The surface that this binder covers on the addiction module toxin RelE from Coriobacteriia is formed mostly by helices, with a strand along one side. Leucine, methionine, valine and phenylalanine make up a nonpolar patch, bordered by charged and polar side chains.

The target sequence is: MYEVVFYERANGRAPAQEFLDSLPIRLREKTLRSLMLLQELGPQLRGEETEHIRDGLFELRTKFGSDITRVFYFFFVGQKIVVTGGFIKKSQKTPRREIERALRCKRDWEEAHCEDA

The starting design is a helical minibinder of 64 residues: SVPEMFDKLSDEEKKIAIDSAAALVRGEESFDDAIKRVPEKVREYLEKQGKGGFYILFGQAFAQ

Predicted structure:
Amino acid sequence: MYEVVFYERANGRAPAQEFLDSLPIRLREKTLRSLMLLQELGPQLRGEETEHIRDGLFELRTKFGSDITRVFYFFFVGQKIVVTGGFIKKSQKTPRREIERALRCKRDWEEAHCEDA
Amino acid sequence: SVPEMFDKLSDEEKKIAIDSAAALVRGEESFDDAIKRVPEKVREYLEKQGKGGFYILFGQAFAQ
Repeated sequence: MYEVVFYERANGRAPAQEFLDSLPIRLREKTLRSLMLLQELGPQLRGEETEHIRDGLFELRTKFGSDITRVFYFFFVGQKIVVTGGFIKKSQKTPRREIERALRCKRDWEEAHCEDA
Repeated sequence: SVPEMFDKLSDEEKKIAIDSAAALVRGEESFDDAIKRVPEKVREYLEKQGKGGFYILFGQAFAQ
């Protein structure tokens, strides 16, 4: 079984938690349920709920009404799923800026935990 | 970890922990109030994990 963990910056802030805190309650609840499905299935999660973006970065999608959350994550040693953050869809394509931000979080995590790898 | 800690709880303790996490996730309770009513077995751990620990605990309810 995999374990979901939230990436934290050096100052202790967790962008994924802040994103979840920003959501309307129903969307927050549904996004958390999607994260639990990801935790249960790990790499076996398939379908329109997830997509490999690039460089090992994945996107988890949650729909509620007309709203779509997109949560970025990657797999790490020790059966961890590291969640870097998320955003609410404002266009059909995921903005390049959001992907690059998530990849910086991934690199930061990997550098901070290189001995675990 | 949150899943391991959760598995050590009795059925009654699990219900209390889940209800506390749900209230926090829904914005019905503050973290300080939610932490006061969780079973003592898990209180110190959740204090260290912060609000994120409650978010994972809430998701754990769907694994049951």

Nothing here is measured: the structures are predictions, and each effect on binding is a computed judgement of the modelled interface.

Binder helix 5 makes most of the initial contacts, through K51, G52, Y55, I56, F58 and F62, while helix 2 contributes V25 and R26. Each trial mutates the reference, meaning the best design so far. Residues belong to the binder unless identified as the target's.

Trial 1 makes K51R/F58V in helix 5. K51 lies against target Q17 and forms a salt bridge with target D21, while F58 rests on target E29 and L32. The variant is expected to be a weaker binder. It cannot be placed reliably on the target, so contacts do not reveal which mutation is responsible.

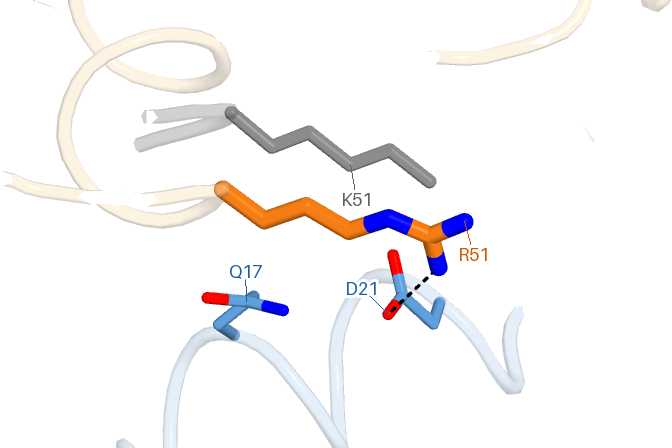
K51R near target Q17 and D21, with the old side chain in gray, the new one in orange and target residues in blue. Each close-up shows one of several predicted models, with close polar atoms joined by dashes; the text follows the consensus of the predictions, so the two can differ.

Trial 2 tests R26V/Y55W. R26 touches target I25 and pairs with target E29; Y55 sits among target F6, Q17 and L20, as well as target L32, and hydrogen bonds to target D21. A far weaker binder is expected, and its position is uncertain. Valine cannot keep the salt bridge, and tryptophan is bulkier than tyrosine and lacks its hydroxyl, so either could be costly.

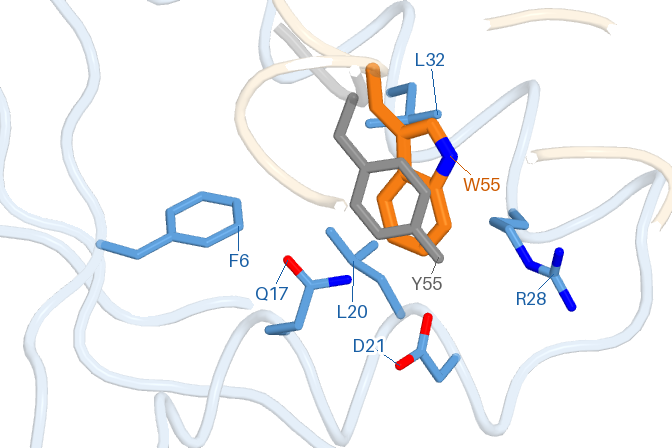
Y55W among target F6, Q17, L20, D21, R28 and L32.

Trial 3 introduces Q49R/G52Q. Q49, in helix 4, has no lasting target contact, and G52 hydrogen bonds through its backbone to target Q17. This design is expected to be a stronger binder and becomes the reference. R49 forms a salt bridge with target E3 and a hydrogen bond to the backbone of target V4. Q52 keeps glycine's bond, leans on target F6, and hydrogen bonds to that residue's backbone and to target E8. Although Y55 loses touch with target F6, the pair plausibly helps by fastening the binder along the strand.

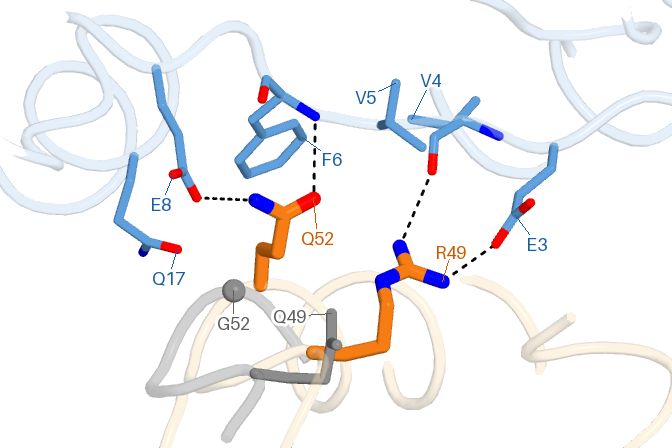
G52Q and Q49R beside target E3, V4, F6, E8 and Q17.

Trial 4, P3A/Q52K, replaces that glutamine and a helix 1 proline that touches target M1 and Q39. The expectation is a weaker binder. A3 makes no lasting contact, and S1 leaves target E3. K52 gains a salt bridge with target E8 but gives up the hydrogen bonds to target F6 and Q17. Losses at either site could outweigh the new charge pair.

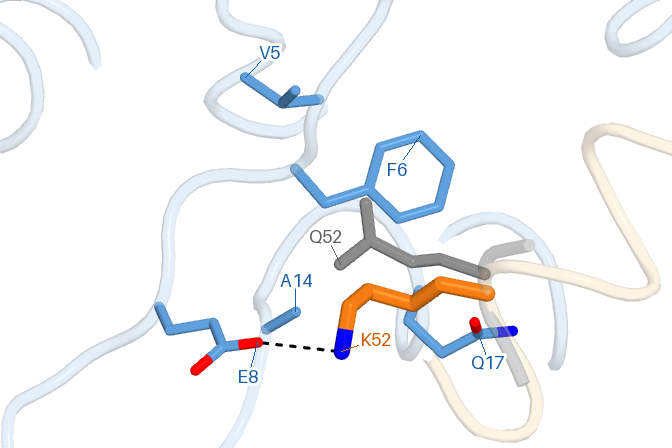
Q52K with target F6, E8 and Q17.

In trial 5, Q60L/F62Y changes two helix 5 residues that lie on target M36 and R33, respectively. Predicted binding is about the same, so the reference stays. Each replacement keeps its predecessor's partner, suggesting some tolerance at both positions.

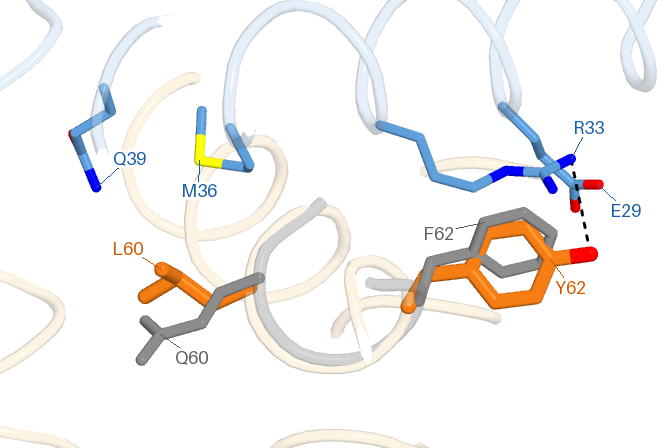
Q60L and F62Y near target R33 and M36.

Trial 6 applies V25W/Q60F. V25 nestles against target R28 and L32, its backbone hydrogen bonding to the arginine, while Q60 meets target M36. The result is expected to be a much weaker binder, with no dependable placement. One or both rings may be too large for the available space.

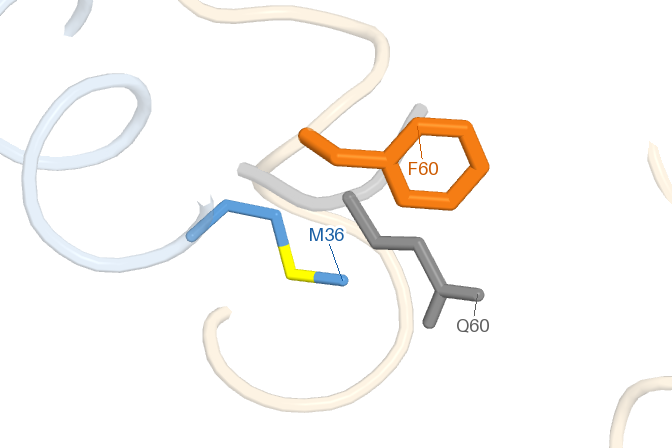
Q60F beside target M36, with the variant overlaid on the earlier design's pose.

Trial 7 is Y55L/G59K. Y55 contacts target Q17, L20, D21 and L32, whereas G59, a helical turn away, only grazes target L32 and M36. Binding is predicted to be far weaker, and no clear arrangement emerges. Leucine lacks the tyrosine's ring and hydroxyl, and lysine may force a long, charged side chain against nonpolar surface.

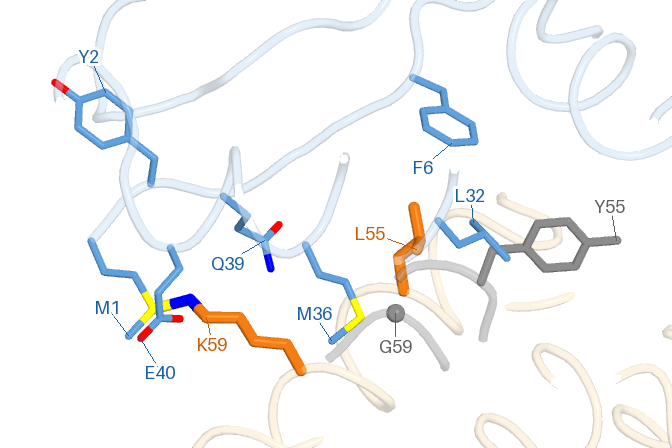
Y55L and G59K with target F6, L32, M36, Q39 and E40.

Trial 8 brings in G27E/A63F. G27, in the loop after helix 2, has no consistent partner, and A63 in helix 5 just brushes target M36. A stronger binder is expected, and both mutations are carried forward. E27 touches target I25 and forms a salt bridge with target R28, which Y55 now also reaches. F63 spreads over target M36, L37 and E40. Together they probably help by widening the interface at positions that offered little.

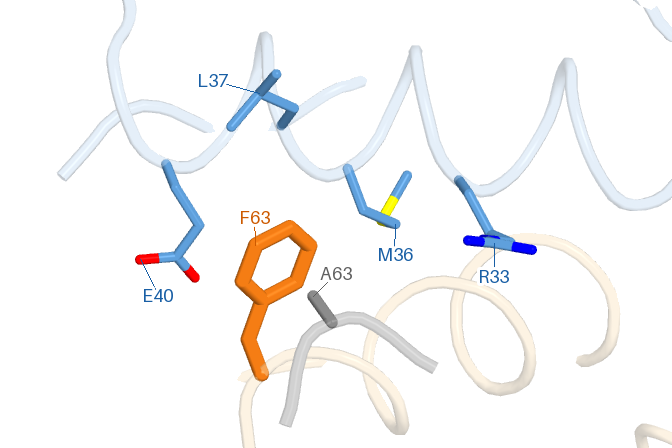
A63F near target M36, L37 and E40, with the old binder overlaid on the new pose.

Trial 9 tests R49L/F62V. In the current reference R49 only skims target V5, and F62 lies on target R33. The variant is expected to bind about equally well and is not kept. L49 has no regular partner, V62 still meets target R33, and Q60 picks up target M36. Neither the arginine nor the ring appears essential in this setting.

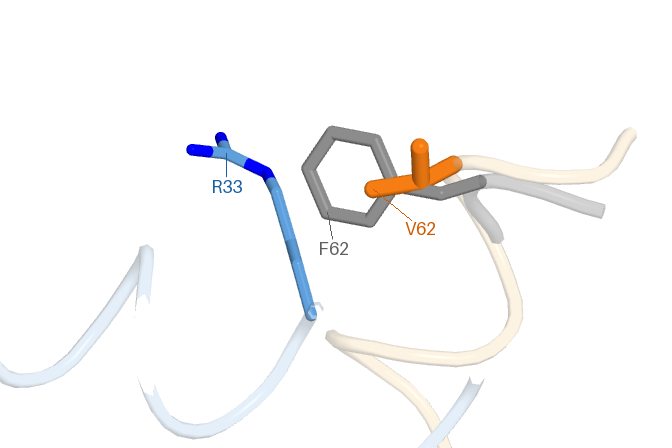
F62V beside target R33.

Trial 10 makes Y55R/I56V. Y55 lies among target Q17, L20, R28 and L32 and bonds to target D21, while I56 covers target V4, F6 and M36. This is expected to be a far weaker binder, and its contacts cannot be assigned with confidence. Arginine may be a poor substitute for a ring between leucines, even with an aspartate nearby, and valine offers less nonpolar surface than isoleucine.

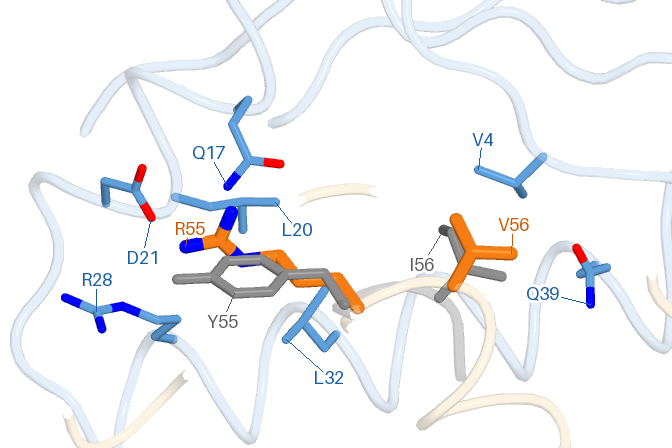
Y55R and I56V overlaid on the earlier design's pose, near target V4, L20, D21 and L32.

With V25A/Q52S, trial 11 shortens the valine on target R28 and L32 and the glutamine bonded to target F6 and Q17. A weaker binder is predicted. Both positions keep the hydrogen bonds made by their own backbones, but A25 loses the valine's packing and S52 does not bond to the backbone of target F6. Side-chain reach seems to matter at one or both sites.

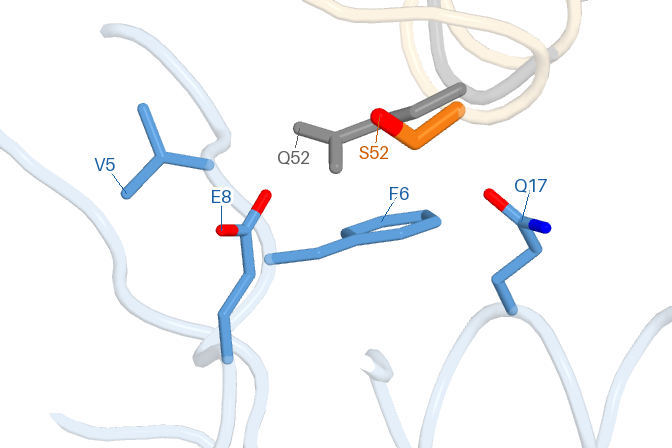
Q52S with target V5, F6, E8 and Q17.

Trial 12 combines Q52K/F62Y, altering the same glutamine and the ring on target R33. Little change in binding is expected, and the reference stands. K52 trades the bond to target F6 for a salt bridge with target E8 and broader packing, this time retaining the backbone bond to target Q17. Y62 stays on target R33. The contrast with trial 4 hints that P3A was costly there, although the reference has since changed.

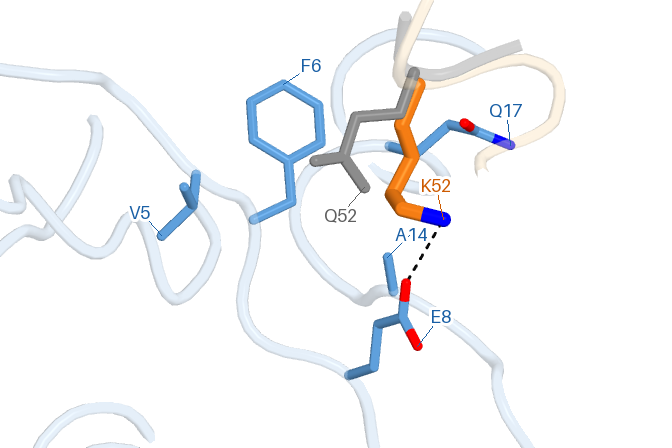
Q52K among target F6, E8, A14 and Q17.

Trial 13 introduces I56M/Q60L. I56 contacts target V4, F6 and M36, and Q60 here hydrogen bonds to target Q39. The design is expected to be a stronger binder and takes over as the reference. M56 reaches target V4, L35, M36 and Q39, and L60 settles on target M36, though Q52 loses its hydrogen bonds and S1 its contact. Flexible methionine and nonpolar leucine may fit this greasy patch better. Q60L was part of a neutral pair earlier, but neither mutation is tested alone.

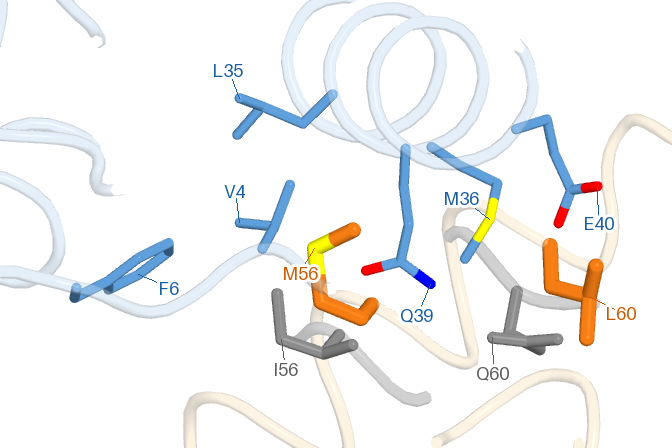
I56M and Q60L with target V4, L35, M36 and Q39.

Trial 14 is S1T/K51R. The terminal S1 scarcely reaches target E3, while K51 still meets target Q17 and D21. Expected binding is essentially unchanged, and neither mutation is kept. T1 touches target E3, and R51 preserves the salt bridge without resting on target Q17. Either positive residue seems to serve, which casts suspicion on F58V in trial 1.

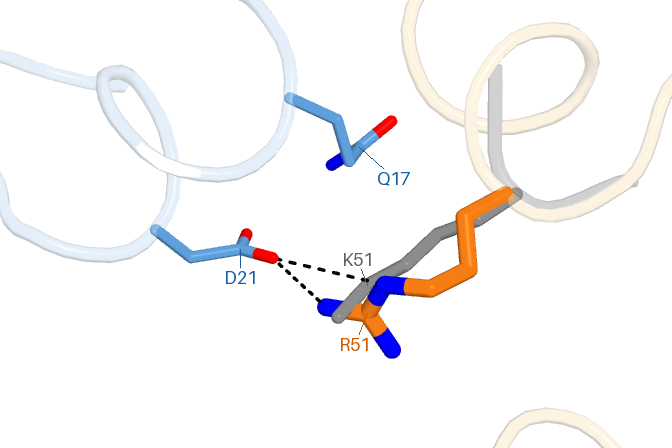
K51R beside target Q17 and D21.

Trial 15 applies V25A/F63Y, where V25 sits on target R28 and L32, and F63 on target M36 and L37. The prediction is a much weaker binder. A25 again loses its packing, and F58 slips off target L32, even as Y63 adds a hydrogen bond to target E40 and Q52 recovers its bonds. V25A is shared with trial 11, so poorer coverage of target L32 is a plausible cause, but the contacts do not fully explain the larger drop.

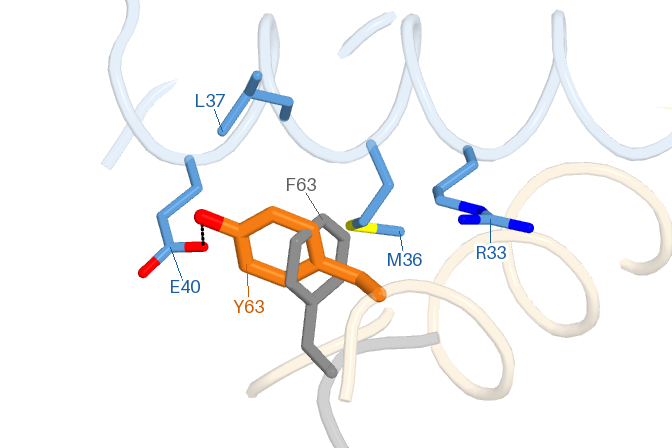
F63Y near target R33, M36, L37 and E40.

Trial 16 makes G59A/A61G in helix 5. G59 has only glancing contact with target L32, R33 and M36, and A61 has no steady partner. This variant is expected to be a stronger binder and becomes the reference. A59 fits against target L32 and M36, while G61 remains uninvolved. The added methyl may fill a small nonpolar gap unsuited to the lysine of trial 7, though a contribution from A61G cannot be excluded.

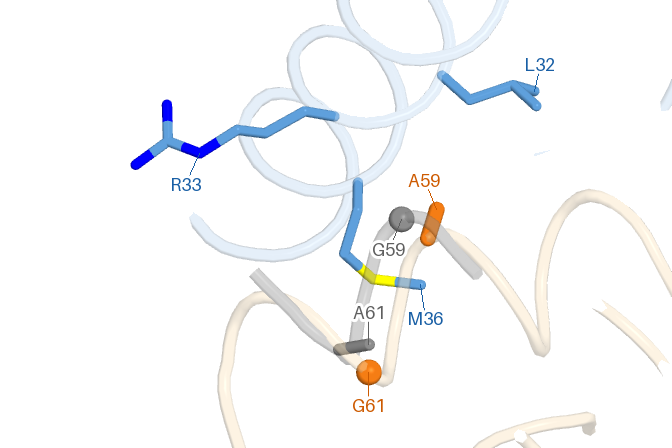
G59A and A61G with target L32, R33 and M36.

In trial 17, F58S/F62E replaces one ring on target E29 and L32 and another on target R33. Binding is expected to be weaker. E62 forms a salt bridge with target R33, but S58 hardly reaches target L32. Since position 62 has tolerated other side chains, losing F58 is the likelier cost.

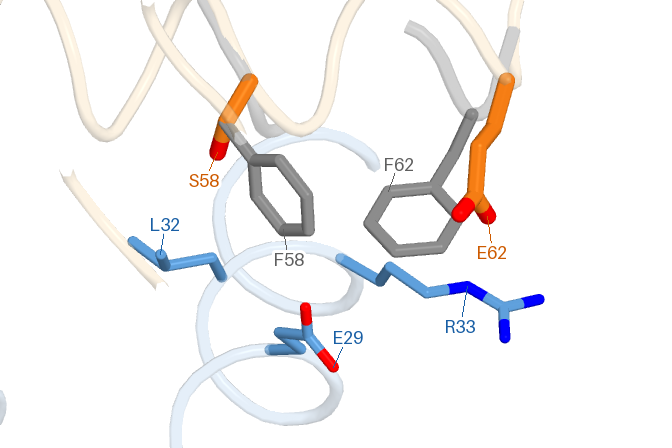
F62E and F58S near target E29, L32 and R33.

Trial 18 tests Q52E/F62Y. In this reference Q52 again bonds to target F6 and Q17, and F62 rests on target R33. A weaker binder is expected. E52 keeps those bonds and Y62 adds one to target R33, but the new carboxylate lies close to target E8. Repulsion is a reasonable explanation, especially as F62Y appears in two neutral trials.

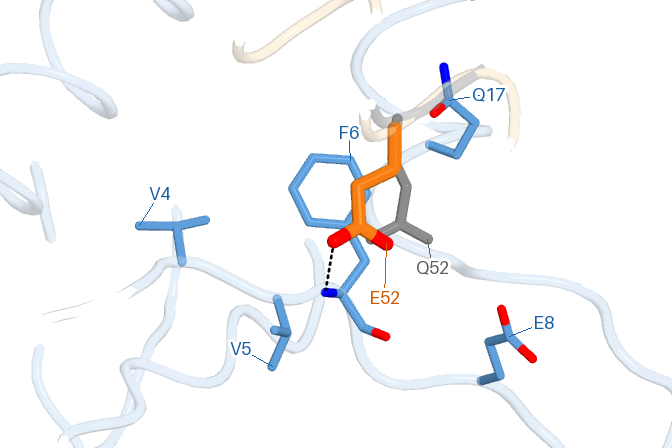
Q52E with target V5, F6, E8 and Q17.

Trial 19 introduces Y45F/K51E. Y45, in helix 4, lightly brushes target E3, and K51 lies on target Q17 while pairing with target D21. The variant is expected to be a far weaker binder, with no trustworthy placement. Reversing the charge probably turns attraction to target D21 into repulsion, although the effect of Y45F is not separated.

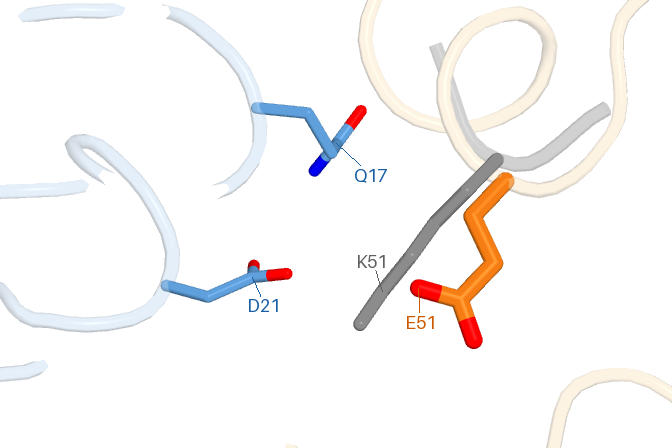
K51E near target Q17 and D21, with the variant overlaid on the earlier design's pose.

The best design is the reference from trial 16, which carries G27E/Q49R/G52Q/I56M/G59A/Q60L/A61G/A63F. Its interface is predicted with confidence, and it is expected to be a far stronger binder than the start.

Its sequence is: SVPEMFDKLSDEEKKIAIDSAAALVREEESFDDAIKRVPEKVREYLEKRGKQGFYMLFALGFFQ

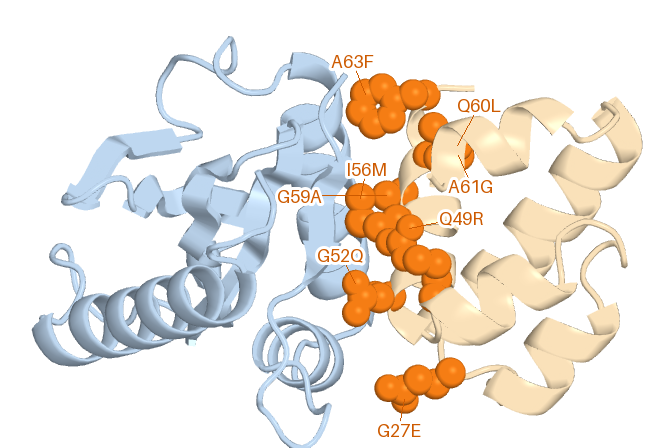
The whole final complex, with the target in pale blue, the binder in pale orange and side chains that differ from the start as orange spheres.

Because the mutations come in pairs, preferences at single positions are inferences. The predictions favor close nonpolar coverage around target L32 and M36: valine at 25, tyrosine at 55 with its hydrogen bond to target D21, methionine at 56, phenylalanine at 58 and 63, a small alanine at 59 and leucine at 60. Around that core they favor complementary charges, with lysine or arginine at 51 facing target D21, R26 facing target E29 and E27 facing target R28. Position 52 suits a long polar side chain, glutamine or lysine, near target F6 and E8, while 49 and 62 look more forgiving. The predictions argue against acids at 51 or 52, replacing Y55, shrinking V25 or F58, and crowding the interface with lysine at 59 or large rings at 25 and 60 together.